Q: The target is PTS glucose transporter subunit IIA, possibly just one domain of it, with this sequence: MLPWSRKSKKQAGDLVITTPVNGLAVPLERVPDPAFAERMMGEGVAIEPAEGKVYAPFDGVVAQLIKSKHAVILEHESGAQLLIHVGVDTVSLKGEGFTPRVETGDRVKAGQLLMEFDIARIVEAGLPVITPLIVPAGIDAVLEVHAHEGEAAVGIDPVLTIKLA
My starting binder is a 121-residue nanobody: QVQLVETGGGLVQPGGSLRLSCTASGFTEGFDFMNWVRQAPGKGLEWLSSINTLLGSKLYADSVKGRFTISRDNAKNTLYLQMNSLQPDDTAVYFCAKTEYVNREYHTPYWGQGTQVTVSS

Predicted structure:
């Protein structure tokens, strides 16, 4: 008989989100828009990007690629969703500086490149590059959202933990 | 100017269903909320449901959760309220309202004229 046994499924209630963007995870309060900073859009964390690439943090579906290409909403099989919103006021660029690699409805795998964004172009427009990561409010599957700050390497560092129903 | 037009009201028997529509001019992808609110005879306004135009996230009052479903069609600039399991106390004028996010804050909603829903045997 083996000296250890399979633990019960107690961790089935958590979804760990590694950062979709390489950079530094900081509090939402750092985002210069109250819609994000005051959690009007939901709980979350923000990334100060070091690199202009967005990767899928989990297997799921692209629930929506926003028309102006500056944001994407992913859906996990649990029903939890993640908004990845590149920059602030970047809807005003009307897609300039954003190169999506996926479309609405696509299935994605963790680590898959979702889009590229031109940090220099955003800065030249006078817009902040800080990137909110938001768990939208009002999803029954989502009980709690906990943010984690610090260095944020794609595929490595957790930035959010979602406690699932 | 934002203009909202509700349709789809009418007379329905208890246990029945209706789908309300609200066609909006000036629909956007911003942080706005689209809302359904009702006013029963002799009562004040009761908020029912909201949807965020960017996120598509949905909120419901406890009184309608599980019976009513808010949705939208961005291509048609149309907001919907699917109402199931209707009862006589759901009788009201139903309003569509748009809460705009402008200059970093939410402002007083724009309102439609309303559509009458009557639940009676």
């Amino acid at each position: 008989m083996l000296p250890w046994s399979r633990k019960s499924k107690k961790q089935a209630g958590d979804l760990v989100i590694t950062t979709p963007v390489n950079g530094l995870a900081v509090p939402l309060e750092r985002v210069p828009d109250p819609a994000f900073a005051e959690r009007m859009m939901g709980e979350g964390v923000a990334i100060e990007p070091a690199e202009g690439k967005v990767y899928a943090p989990f297997d799921g579906v692209v629930a929506q690629l926003i028309k102006s290409k500056h944001a994407v909403i992913l859906e996990h099989e649990s029903g939890a969703q993640l908004l990845i919103h590149v920059g602030v006021d970047t809807v005003s660029l009307k897609g300039e500086g954003f190169t999506p690699r996926v479309e609405t409805g696509d299935r994605v795998k963790a680590g898959q490149l979702l889009m590229e964004f031109d940090i220099a172009r955003i800065v030249e427009a006078g817009l902040p590059v800080i990137t909110p990561l938001i768990v939208p409010a009002g999803i029954d599957a989502v009980l709690e959202v906990h943010a984690h700050e610090g260095e944020a390497a794609v595929g490595i560092d957790p930035v959010l933990t979602i406690k699932l129903a | 100017q934002v203009q909202l037009v509700e349709t789809g009201g009418g007379l329905v028997q208890p246990g029945g269903s209706l789908r309300l529509s609200c066609t909006a001019s000036g629909f956007t992808e911003g942080f706005d909320f689209m809302n359904w609110v009702r006013q029963a005879p002799g009562k004040g306004l009761e908020w029912l449901s909201s949807i965020n135009t960017l996120l598509g996230s949905k909120l419901y009052a406890d009184s309608v959760k599980g019976r009513f479903t808010i949705s939208r069609d961005n291509a048609k600039n149309t907001l919907y309220l699917q109402m199931n399991s209707l009862q006589p106390d759901d009788t009201a004028v139903y309003f569509c309202a748009k809460t705009e996010y402008v200059n970093r804050e939410y402002h007083t909603p724009y309102w439609g004229q309303g559509t009458q829903v009557t639940v009676s045997s």
What is the site like?

A: It has a nonpolar patch that includes target A35, F36, M40, M41, I66, L83 and P136, along with polar residues such as D33, K67, S68 and D89. Every structure and binding effect here is computed, not measured. Numbering runs sequentially along each chain, without an antibody scheme.

Q: Does the nanobody mutant F33W+N52M enhance binding to the target?

A: Yes, it is predicted to enhance binding, and it becomes the current lead. In CDR1, F33 only grazes target M41, and W33 has no consistent contact in this model. In CDR2, both N52 and M52 rest against target M41. Methionine is plausibly a better partner than a polar amide for that nonpolar side chain, but neither mutation can take the credit alone.

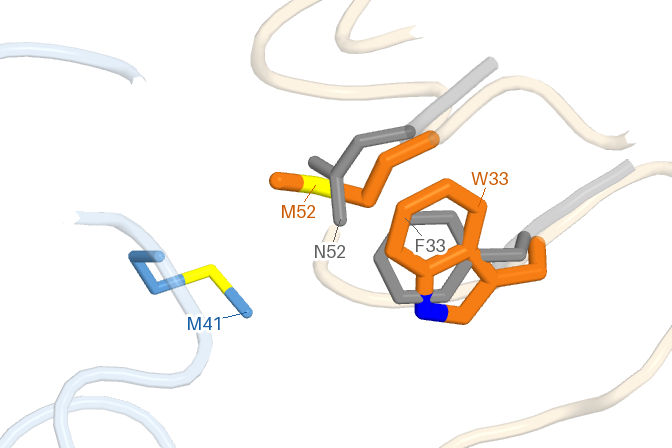
F33W+N52M near target M41, with old side chains gray, new ones orange and target residues blue. Each close-up shows one of several predicted models, with close polar atoms joined by dashes; some don't hold up in repeat predictions, and the text doesn't count them.

Q: Is the L55I mutant of that lead a stronger binder?

A: Yes, it is predicted to be stronger, so L55I joins the current lead. This CDR2 residue keeps its contacts with target M41, L83 and P136 and adds I73, suggesting that isoleucine's branching fits the patch better. Nearby, binder S57 now touches target M41 and hydrogen bonds to its backbone, while binder K58 gains a backbone-to-backbone hydrogen bond with target A137. Binder E29 loses a hydrogen bond to target Q64 that came with the first mutant.

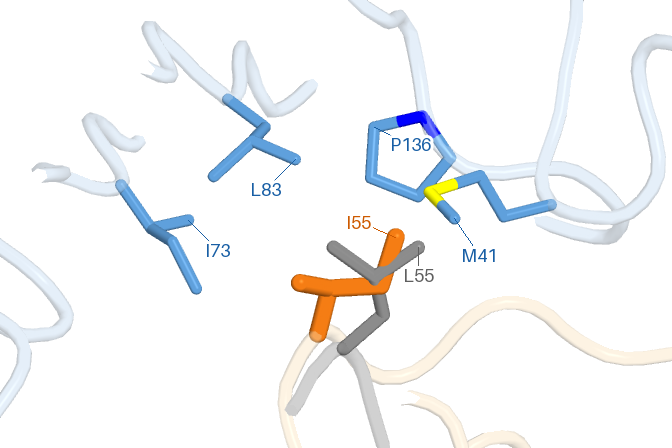
L55I among target M41, I73, L83 and P136.

Q: Would ordering F31G give me a better binder than I have now?

A: No, expect a far worse binder. F31 in CDR1 lies against target A35, F36 and M41, and with glycine there the nanobody cannot be placed reliably. Removing the ring probably strips away nonpolar contact and loosens the loop.

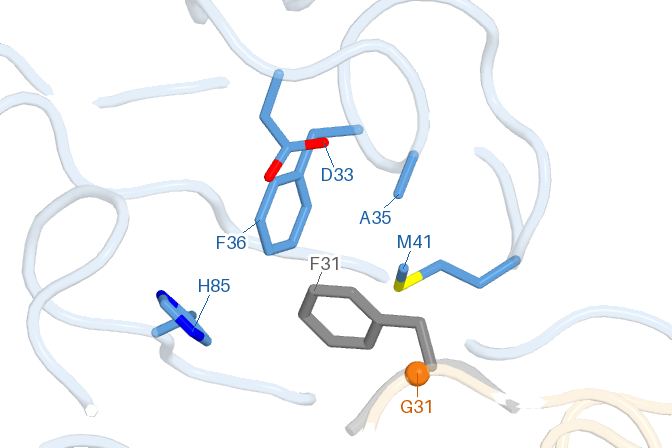
F31G overlaid on the lead's pose, with target A35, F36 and M41.

Q: Does E29Y enhance binding?

A: No, it sharply reduces predicted binding. In the current lead, E29 of CDR1 touches target I66 and K67 and hydrogen bonds to the S68 side chain and the backbone of K67 and S68. The mutant has no dependable binding arrangement. A bulky, neutral tyrosine seems unable to replace the carboxylate against this loop.

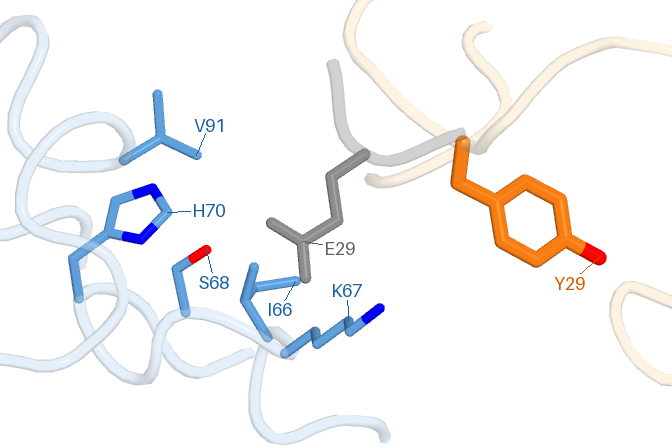
E29Y overlaid on the lead's pose, beside target I66, K67 and S68.

Q: Is R104E a stronger binder?

A: No, it is modelled as much weaker. R104 in CDR3 forms a salt bridge with target D89, hydrogen bonds to the backbone of P32 and lies along D33 and P34. The mutant's placement is uncertain, but glutamate would bring negative charge near two aspartates, likely turning attraction into repulsion.

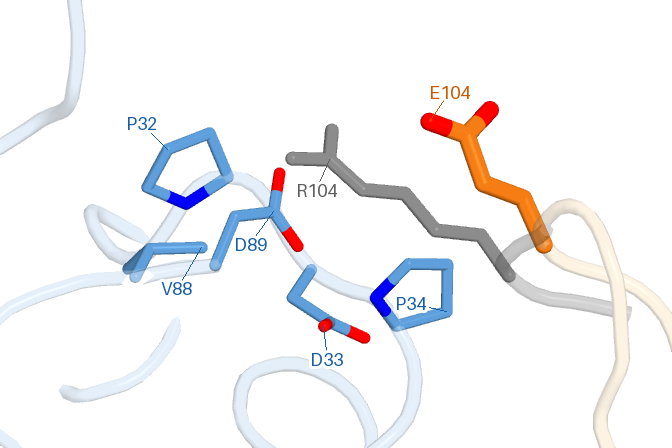
R104E overlaid on the lead's pose, near target P32, D33, P34 and D89.

Q: Would K58Y be a better binder to order?

A: No, the prediction is a far worse one. K58 in CDR2 bonds to target A137 through its backbone, which tyrosine could in principle also do, yet no trustworthy complex emerges. The contacts do not explain a loss this large.

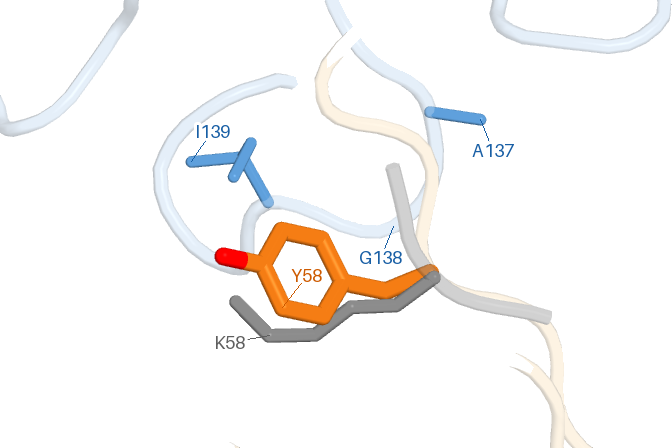
K58Y overlaid on the lead's pose, by target A137, G138 and I139.

Q: Does I55M+R104Q enhance binding?

A: No, it greatly reduces computed binding and leaves the interface unresolved. Glutamine lacks the charge for binder R104's salt bridge to target D89, and a flexible methionine may fit less snugly than I55 among target M41, I73, L83 and P136. Either mutation, or both, could be responsible.

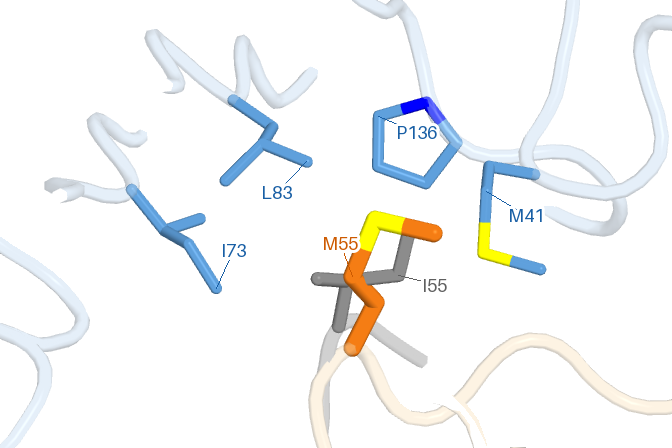
The I55M mutation of this pair, with target M41, I73, L83 and P136.

Q: Is L54W a stronger binder?

A: No, it is predicted to be far weaker. L54 in CDR2 makes a nonpolar contact with target I66, while the mutant has no reliable position on the target. Tryptophan is hydrophobic too, so its size or shape is the likely problem.

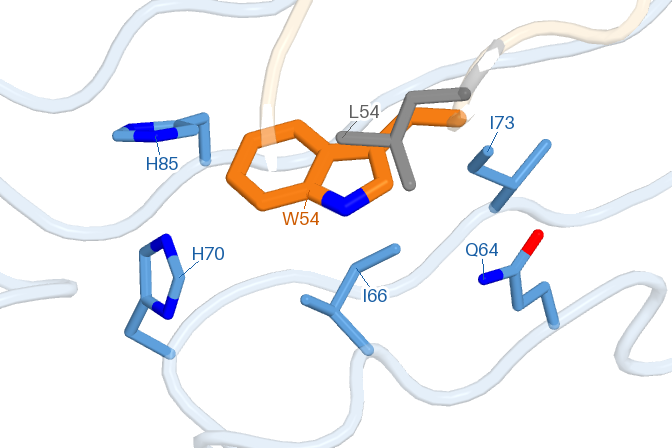
L54W near target Q64, I66, H70, I73 and H85.

Q: Would ordering Y101N get me a better binder?

A: No, a much worse one is expected. Y101 in CDR3 sits against target D33 and A35, hydrogen bonding to D33 and to the backbone of A35. The mutant's contacts cannot be read with confidence. Asparagine can form hydrogen bonds, but it probably lacks the reach and surface that the ring provides.

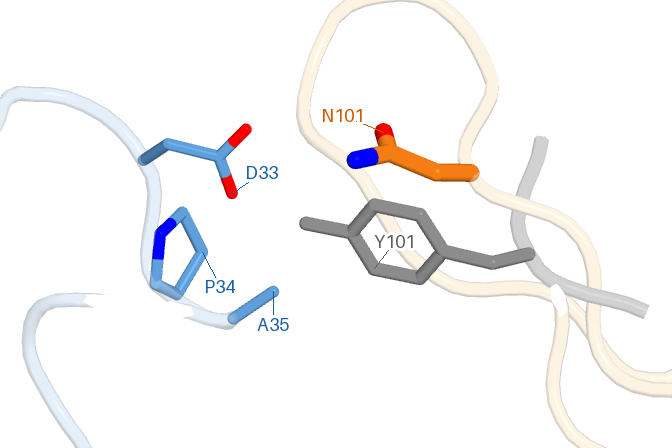
Y101N beside target D33, P34 and A35.

Q: Does K58V+Y106L enhance binding?

A: No, it reduces predicted binding. Binder position 58 trades its backbone bond with target A137 for a contact with G138, while position 106 in CDR3 still touches target M40 as leucine. Binder E29 and Y101 gain contacts with target V91 and M40 respectively, but binder R104 loses its bond to the backbone of target P32. The lost hydrogen bonds may outweigh the added contact, though each mutation's share is unknown.

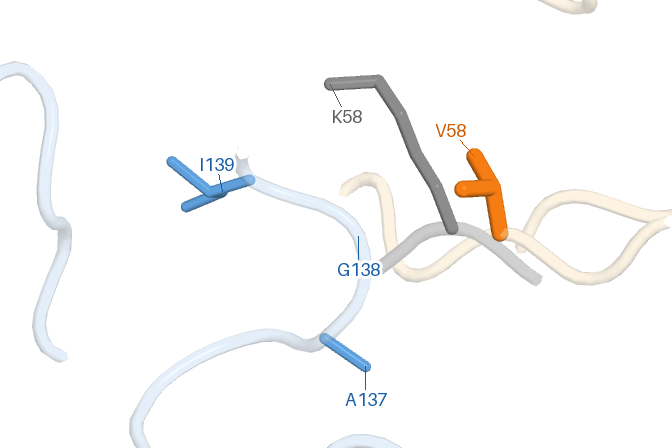
The K58V mutation of this pair, with target A137, G138 and I139.

Q: Is R104N a stronger binder?

A: No, it is computed to be much weaker, with no clear docking arrangement. Asparagine is neutral and probably too short to span target P32 and D89 as arginine does. Alongside R104E, this suggests that avoiding negative charge is not enough, and that arginine's length or positive charge matters.

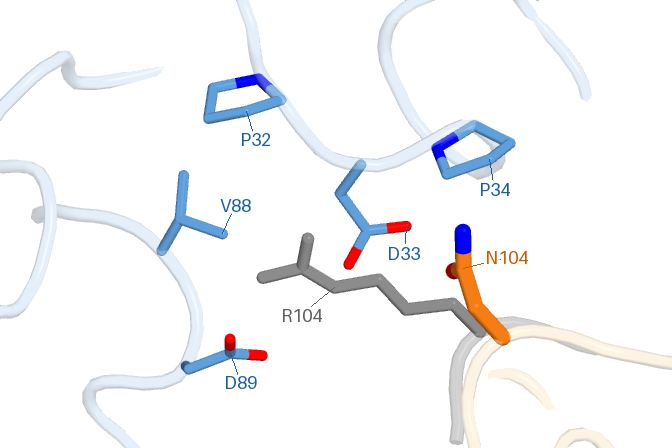
R104N overlaid on the lead's pose, near target P32, D33, P34 and D89.

Q: Would ordering K58G improve on the current lead?

A: No, expect a far worse binder. G58 has no lasting contact with the target, so the backbone bond to A137 is gone. Binder S57 also loses its contact and hydrogen bond with target M41, although binder E29 regains its bond to target Q64. Glycine's flexibility may unsettle this stretch of CDR2, which is one way a residue's identity can matter even when only its backbone makes contact.

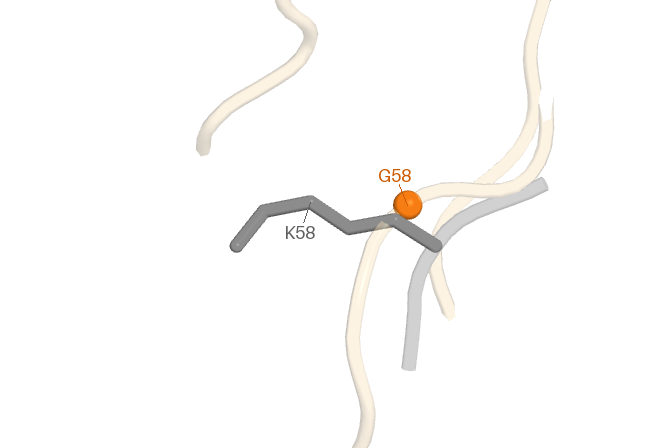
K58G with the lead overlaid on the mutant's pose, and no target residue close enough to draw.

Q: Does E29A+R104T enhance binding?

A: No, modelled binding drops steeply, and the complex is poorly defined. Alanine cannot make binder E29's side-chain hydrogen bonds to target K67 and S68, and threonine cannot make binder R104's salt bridge to target D89. Both losses plausibly hurt, but this pair does not separate them.

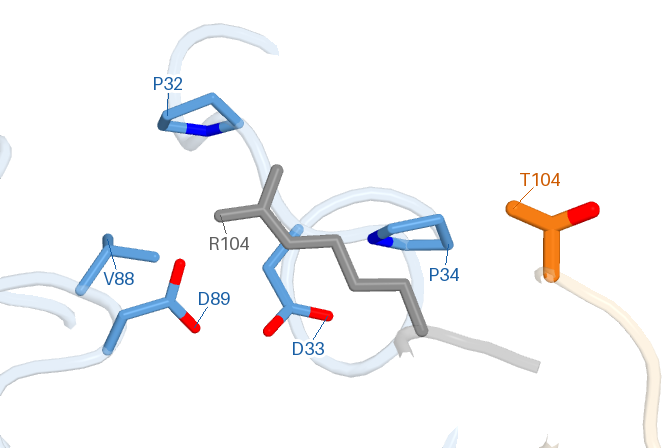
The R104T mutation of this pair overlaid on the lead's pose, near target D33, P34 and D89.

Q: Is S57V+K58L a stronger binder?

A: No, it is predicted to be far weaker. In the current lead, S57 touches target M41 and A137 and bonds to the M41 backbone, while K58 pairs with the A137 backbone. The mutant gives no credible arrangement to compare. Valine adds bulk and removes serine's hydroxyl, which may disrupt this close approach, but leucine could contribute too.

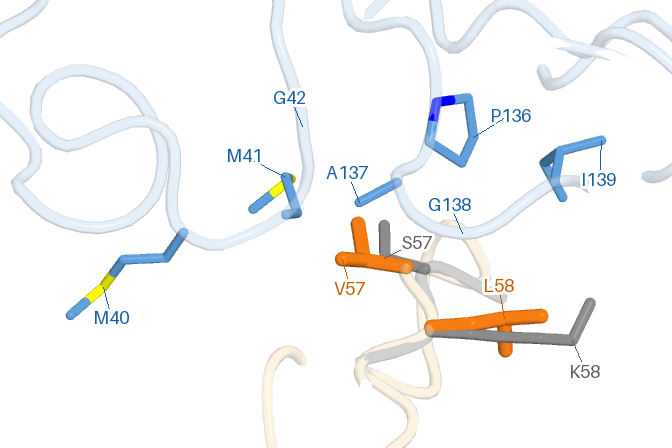
S57V+K58L overlaid on the lead's pose, with target M41, P136, A137 and G138.

Q: Would ordering E29D give me a better binder?

A: No, a worse one by prediction. D29 still touches target I66 and K67 and bonds to the backbone of K67 and S68, but it loses the bond to the S68 side chain. In CDR2, S57 loses its hold on target M41, and K58 its bond to target A137. The charge is unchanged, so perhaps the shorter side chain makes the nanobody shift to reach the loop.

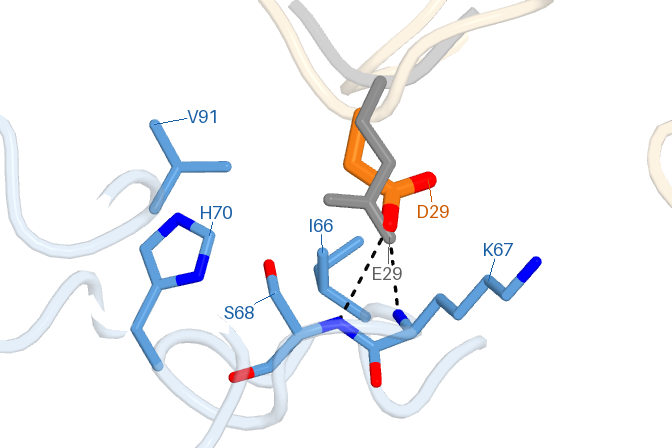
E29D beside target I66, K67 and S68.

Q: Does E29K+L54D enhance binding?

A: No, it is expected to reduce binding severely, and the mutant cannot be positioned with any certainty. Lysine replaces the binder's hydrogen bond acceptor with a positive charge near target K67, while aspartate puts a charge where leucine meets target I66. Both look chemically unfavorable, though neither is isolated here.

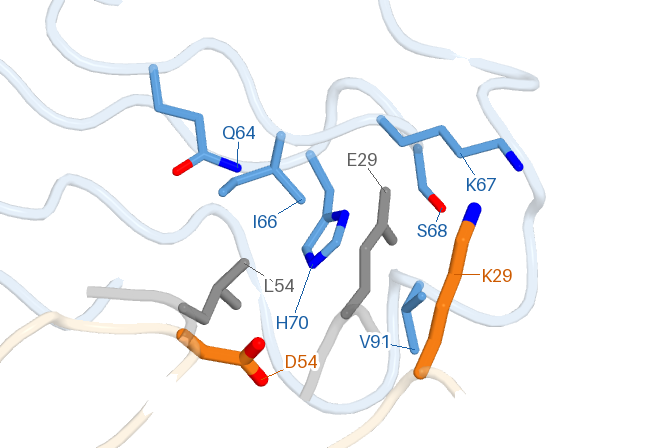
E29K+L54D overlaid on the lead's pose, with target Q64, I66, K67 and S68.

Q: Is T53L a stronger binder?

A: Yes, it is predicted to be stronger, and it becomes the current lead. Neither threonine nor leucine at this CDR2 position makes consistent contact with the target, so direct contacts do not explain the gain. Leucine might help shape the loop that carries binder M52, L54 and I55, but that is conjecture.

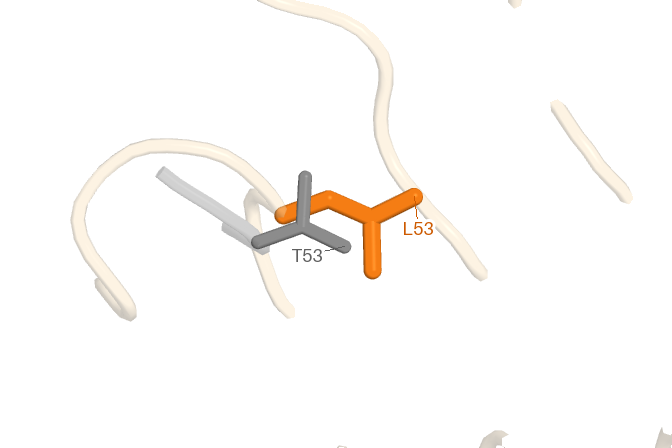
T53L, with no target residue close enough to draw.

Q: Which design is best overall?

A: The one carrying F33W+N52M+T53L+L55I: QVQLVETGGGLVQPGGSLRLSCTASGFTEGFDWMNWVRQAPGKGLEWLSSIMLLIGSKLYADSVKGRFTISRDNAKNTLYLQMNSLQPDDTAVYFCAKTEYVNREYHTPYWGQGTQVTVSS
It is predicted to bind far better than the starting nanobody, with a confidently modelled interface. In this complex, binder W33 does rest against target M40 and M41.

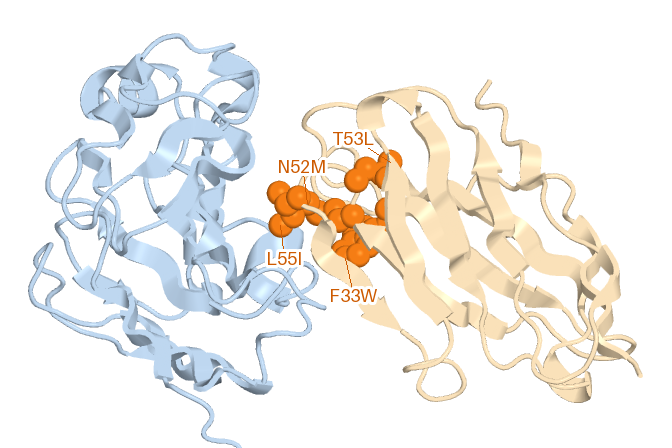
The whole final complex, with the target pale blue, the binder pale orange and the side chains of F33W+N52M+T53L+L55I as orange spheres.

Q: What does this target want from a binder?

A: The predictions favor nonpolar cover around target M40 and M41, supplied by binder F31, W33, M52, I55 and Y106, with W33 and M52 supported only as a pair. Shape matters as well: on the binder, isoleucine is preferred to leucine at 55, leucine to tryptophan at 54, and leucine to threonine at the noncontacting position 53.

Around that patch, they favor polar side chains with enough reach: glutamate at binder 29 for target K67 and S68, tyrosine at 101 for target D33 and A35, and arginine at 104 for target P32 and D89. They also favor keeping binder S57 and K58, which bond to the target's backbone. They argue against removing the rings at binder 31 and 101, shortening or changing the charge of 29 and 104, and treating 58 as free to vary because its contact is through the backbone.